Interviewer: The target is an SRPBCC domain-containing protein from Streptococcus hyovaginalis: MQSQLHQRDGYWYHRMAFQYPMSQADVWEYLTKTEKLSSWFPELEASEKAWHFVMVDFREDLPFLECLPEKKLAVQWDQAVVTFSLTEDGLVFQEKIPVSYQNEFADAIKDMVGWAVHMERLEALFNGESLPDFEPLIAKWEKYLRQESAKHVL

The starting nanobody is: EVQLVESGGRLVRTGGSLRLSCAASGFIANINIWGWFRQAPGKEREVVAAILDLPILRWHADFVKGRFTISRDNAKNTVYLQMNSLKPEDTAVYYCAAVRVGGRDLEWDYWGQGTQVTVSS

How does it sit?

Designer: Numbering each chain sequentially, binder CDR2 lies against target Phe41, Phe53, Trp77 and the helix around Gly114. CDR3 runs along target Val54 to Asp57. All structures and effects here are computed predictions, with no binding measurements behind them.

Interviewer: The first round changes binder Leu52 to Ile, Leu54 to Tyr and Leu106 to Lys. The leucines touch target Phe53, Gly114 and Met55 respectively, among others. What happens?

Designer: The predicted effect is positive, making this the current lead. Binder Tyr54 adds target Lys110 and Val113, binder Lys106 forms a salt bridge with target Glu45, and binder Ile52 keeps only target Phe53. Broader helix coverage and charge pairing may both help.

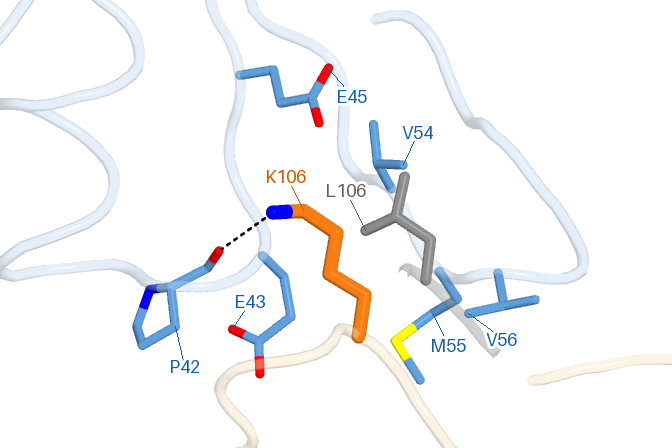
Leu106 to Lys, old side chain gray and new orange, with target Glu43, Glu45 and Met55 in blue. Here and below, any dashes link polar atoms that lie close in one sampled model; only those that persist from model to model count as bonds in the text.

Interviewer: What about binder Ile56 to Phe and Trp108 to Lys? The isoleucine lies against target Tyr101 and Lys110, the tryptophan against target Met55, Asp57 and Phe58.

Designer: The predicted effect is strongly negative. The phenylalanine keeps the backbone hydrogen bonds but shifts toward target Asn103, and the lysine finds no lasting partner. Lost packing at both sites is the likely cost.

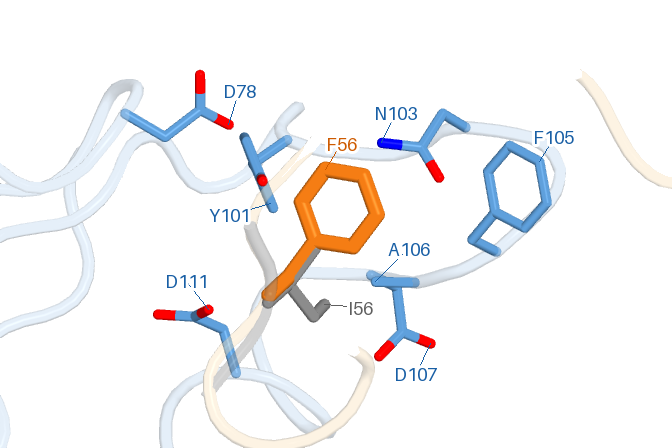
Ile56 to Phe, with target Tyr101, Asn103 and Phe105.

Interviewer: And binder Asp53 to Ile, Trp59 to Arg and Val101 to Lys? The aspartate pairs with target Lys110, the tryptophan covers target Phe58 and Glu60, and the valine meets target Phe134.

Designer: The prediction is roughly neutral, so the current lead stays. The lysine pairs with target Glu43, perhaps offsetting the lost salt bridge to target Lys110 and packing against Glu60.

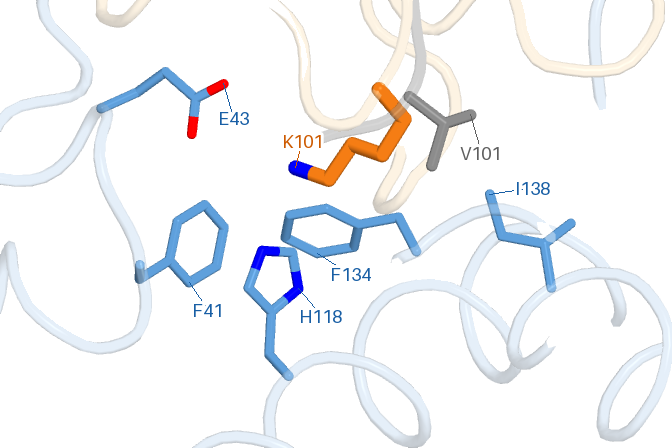
Val101 to Lys, the old binder overlaid on the new pose, with target Glu43 and His118.

Interviewer: Next come binder Tyr54 to Arg and Leu57 to Val. The tyrosine spans target Lys110, Val113, Gly114 and Ile138; the leucine touches target Phe53, Glu60 and Trp77.

Designer: A large negative effect is predicted. The arginine retains only target Ile138, and the shorter valine misses target Phe53, probably leaving both patches poorly covered.

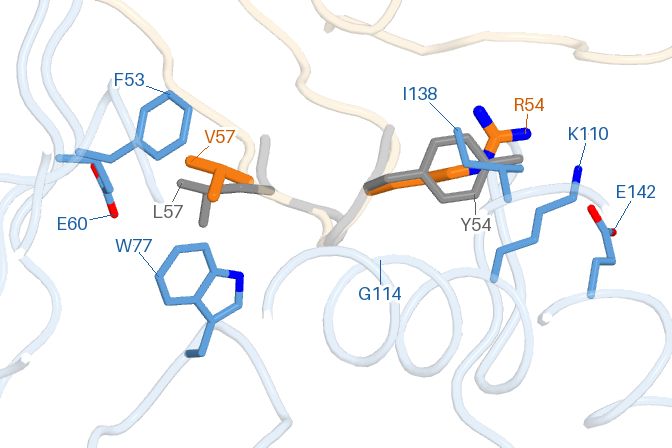
Tyr54 to Arg and Leu57 to Val, with target Phe53, Trp77 and Ile138.

Interviewer: How about binder Arg58 to Pro, Val101 to Tyr and Arg104 to Val? The arginines make little or no contact, and the old valine touches target Phe134.

Designer: The predicted effect is positive, and all three join the current lead. Binder Tyr101 reaches target His118 and hydrogen-bonds to target Arg121, the proline meets target Asp78, and binder Val104 has no stable partner. The ring's reach and a stiffer CDR2 could both contribute.

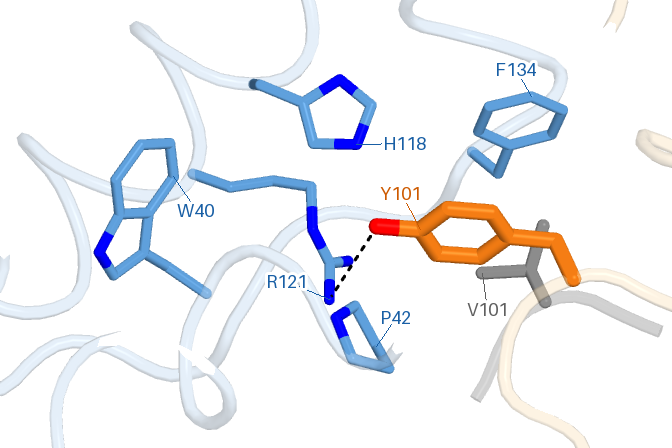
Val101 to Tyr, with target His118, Arg121 and Phe134.

Interviewer: Then binder Ile33 to Leu, Ile56 to Leu and Glu107 to Asp? The isoleucines' contacts include target Glu43 and Lys110 respectively; the glutamate grazes target Val56.

Designer: Here the predicted effect is negative. The leucines lose those two contacts, suggesting that branching matters, and the aspartate approaches target Asp57, where like charges may repel.

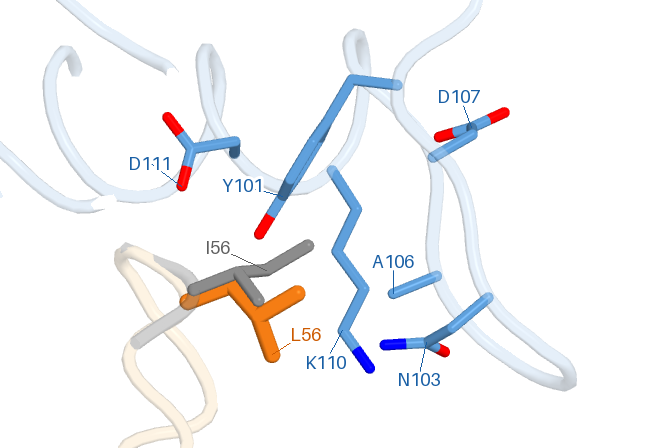
Ile56 to Leu, with target Tyr101, Lys110 and Asp111.

Interviewer: What of binder Ala29 to Val, Tyr54 to Asn and Leu57 to Trp? They start against target Glu135, the Gly114 helix and Phe53 respectively.

Designer: The prediction is strongly negative. The valine loses contact, the asparagine keeps only target Gly114, and the tryptophan trades target Phe53 for Asp78. Reduced hydrophobic packing is a plausible cause.

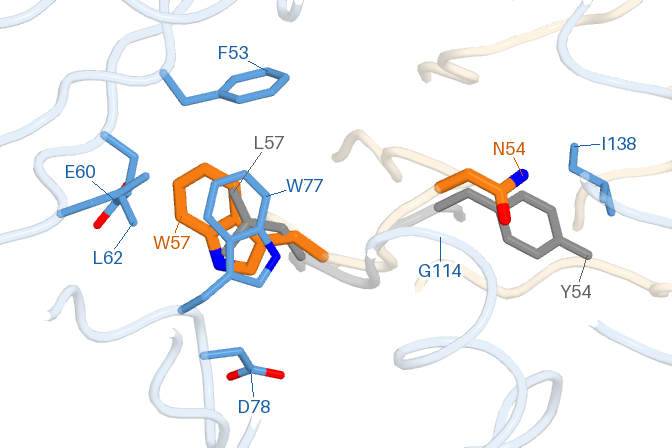
Leu57 to Trp and Tyr54 to Asn, with target Phe53, Asp78 and Gly114.

Interviewer: Another round changes binder Ala29 to Ser, Asn32 to Pro and Asp53 to Ser. Their respective partners are target Glu135, Phe134 and Lys110.

Designer: The predicted effect is about neutral, and none is kept. Binder Ser29 hydrogen-bonds to target Glu135 while the other two disengage, so their contacts may be dispensable or compensated.

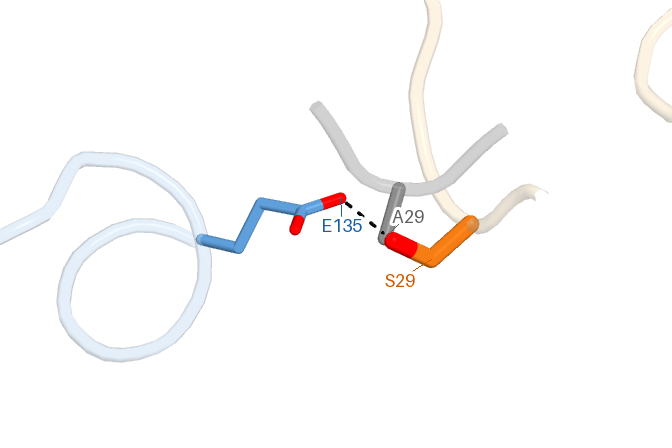
Ala29 to Ser, with target Glu135.

Interviewer: And binder Asn30 to Phe, Tyr54 to Thr and Pro58 to Asn? The first brushes target Glu135, the second spans target Lys110 and Ile138, and the third meets target Asp78.

Designer: Their predicted effect is negative. The phenylalanine rests on target Glu135, but the threonine holds only target Gly114 and the new asparagine leaves target Asp78. The losses seem to outweigh the gain.

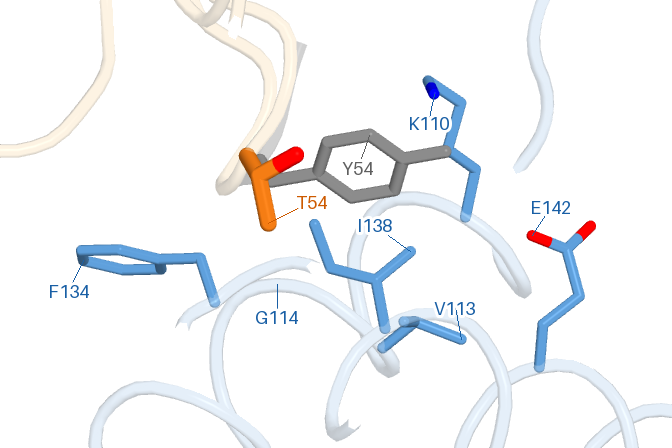
Tyr54 to Thr, with target Val113, Gly114 and Ile138.

Interviewer: What follows from binder Tyr54 to Gln, Lys106 to Val and Glu107 to Val? The tyrosine covers the target helices, the lysine bonds to target Glu45 and Val56, and the glutamate makes only glancing contact.

Designer: A strongly negative predicted effect. The glutamine hydrogen-bonds to target Lys110's backbone but gives up target Val113, Phe134 and Ile138. Binder Val106 loses both the salt bridge and the backbone pairing, and Val107 sits free. Either loop could be responsible.

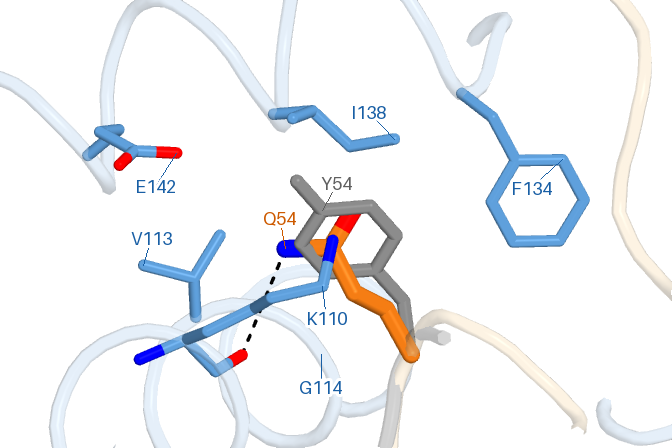
Tyr54 to Gln, with target Lys110, Gly114 and Phe134.

Interviewer: Now binder Tyr54 to Arg, Pro55 to Lys and Pro58 to Asp. Beside the helix-covering tyrosine, the first proline nestles among target Phe41, Trp77 and Trp115; the second touches target Asp78.

Designer: The predicted effect is negative by a wide margin. All three new residues make scant contact or none, and binder Ile56 loses its backbone bond to target Trp77. Charges probably suit this largely nonpolar site poorly.

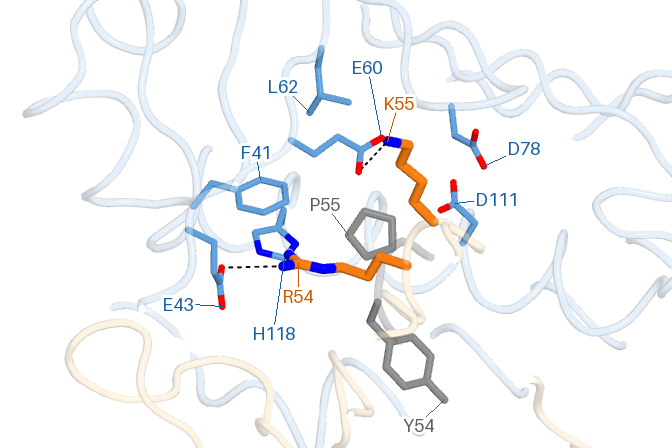
Tyr54 to Arg and Pro55 to Lys, with target Phe41, Asp78 and Asp111.

Interviewer: How do binder Tyr54 to Ile and Asp105 to Asn fare? The ring lies across the target helices, and the aspartate skims target Val56.

Designer: The prediction is negative. The isoleucine keeps just target Gly114 and Ile138, and binder Asp53 loses its salt bridge. The asparagine skims as before, so the missing ring is the likelier cause.

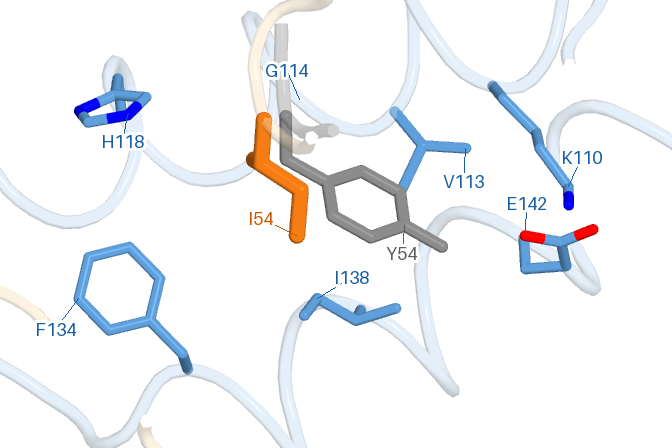
Tyr54 to Ile, with target Lys110, Gly114 and Ile138.

Interviewer: And binder Phe27 to Leu, Ile33 to Leu and Tyr101 to Trp? The first has no regular partner, the second touches target Glu43, and the third bonds to target Arg121.

Designer: A negative effect is predicted. Binder Leu27 stays unengaged, binder Leu33 loses target Glu43, and the tryptophan exchanges target Arg121 for Ile138. The missing hydroxyl may matter, though it is not isolated.

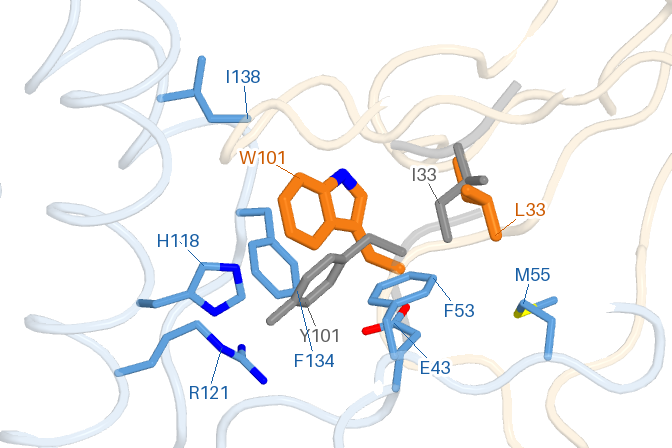
Tyr101 to Trp and Ile33 to Leu, with target Glu43, Arg121 and Ile138.

Interviewer: Consider binder Asn32 to Asp, Pro55 to Ala and Trp59 to Leu. They touch, in order, target Phe134, the aromatic cluster around Trp77, and Phe58 with Glu60.

Designer: The predicted effect is strongly negative, and the pose moves. The alanine leaves the cluster and the aspartate nears target Glu43, though the leucine adds target Phe53 and Trp77. Lost proline packing and charge repulsion could explain it.

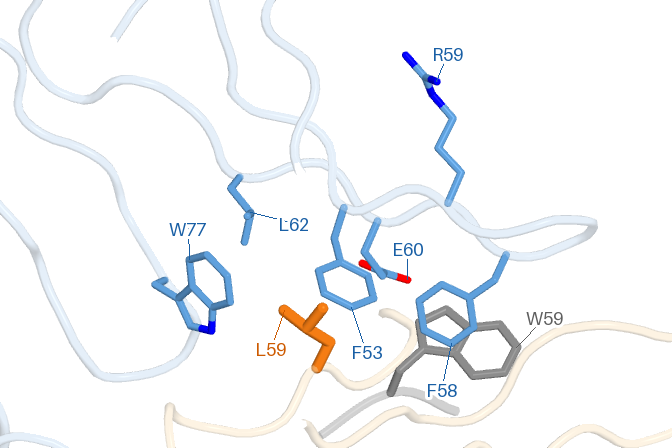
Trp59 to Leu, with target Phe53, Phe58, Glu60 and Trp77.

Interviewer: What about binder Pro55 to Ser, Ile56 to Ala and Leu57 to Phe? All three contact target Trp77, the isoleucine through its backbone.

Designer: That gives a large negative predicted effect. The serine hydrogen-bonds to target Trp77, but the alanine loses the backbone bonds to target Trp77 and Asp111, and the phenylalanine misses target Phe53 and Trp77. The original side chains apparently help seat the backbone.

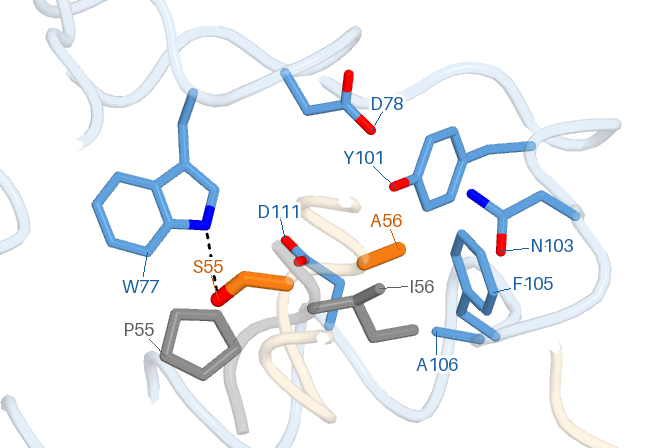
Ile56 to Ala and Pro55 to Ser, with target Trp77, Tyr101 and Asp111.

Interviewer: And binder Gly103 to Asn with Trp108 to Phe? The glycine has no consistent contact; the tryptophan touches target Met55 and Phe58 and hydrogen-bonds to target Asp57.

Designer: The predicted effect is positive, so both substitutions enter the current lead. The asparagine stays free, and the phenylalanine keeps only target Phe58, which binder Ile52 now also reaches. These contacts don't readily explain the gain.

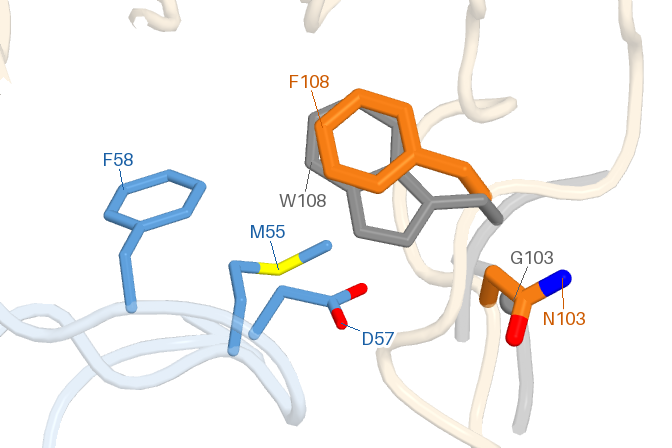
Trp108 to Phe and Gly103 to Asn, with target Met55, Asp57 and Phe58.

Interviewer: Which design is best overall?

Designer: That one, predicted to be far better than the start. It carries Ile52, Tyr54, Pro58, Tyr101, Asn103, Val104, Lys106 and Phe108: EVQLVESGGRLVRTGGSLRLSCAASGFIANINIWGWFRQAPGKEREVVAAIIDYPILPWHADFVKGRFTISRDNAKNTVYLQMNSLKPEDTAVYYCAAVRYGNVDKEFDYWGQGTQVTVSS

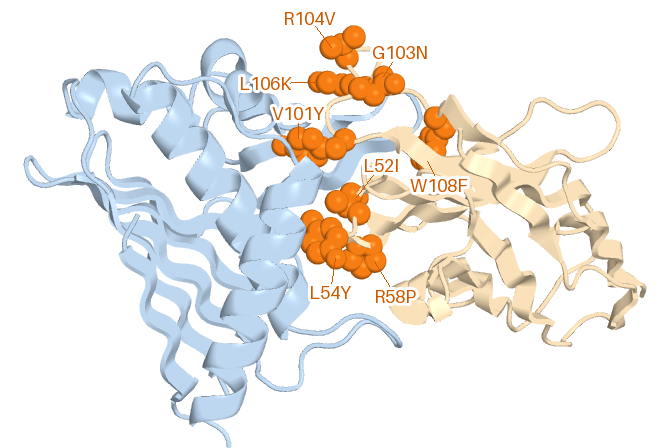
The final complex, target pale blue and binder pale orange, with side chains that differ from the start as orange spheres.

Interviewer: What does this target want from a binder?

Designer: The substitutions come in groups, so individual roles are inferred. The predictions favor a snug CDR2: binder Tyr54 across the helices, Pro55 in the aromatic cluster, and medium-sized aliphatic Ile56 and Leu57, with backbone bonds to target Trp77 and Asp111. In CDR3 they favor tyrosine at 101 reaching target Arg121, lysine at 106 with its backbone paired to target Val56, and an aromatic ring at 108 against target Phe58. The lysine's salt bridge is absent from the final model, so it may be optional.

They disfavor designs that remove the ring at binder position 54, replace Pro55, reshape 56 or 57, put lysine at 108, or bring acidic side chains close to target Glu43 or Asp57.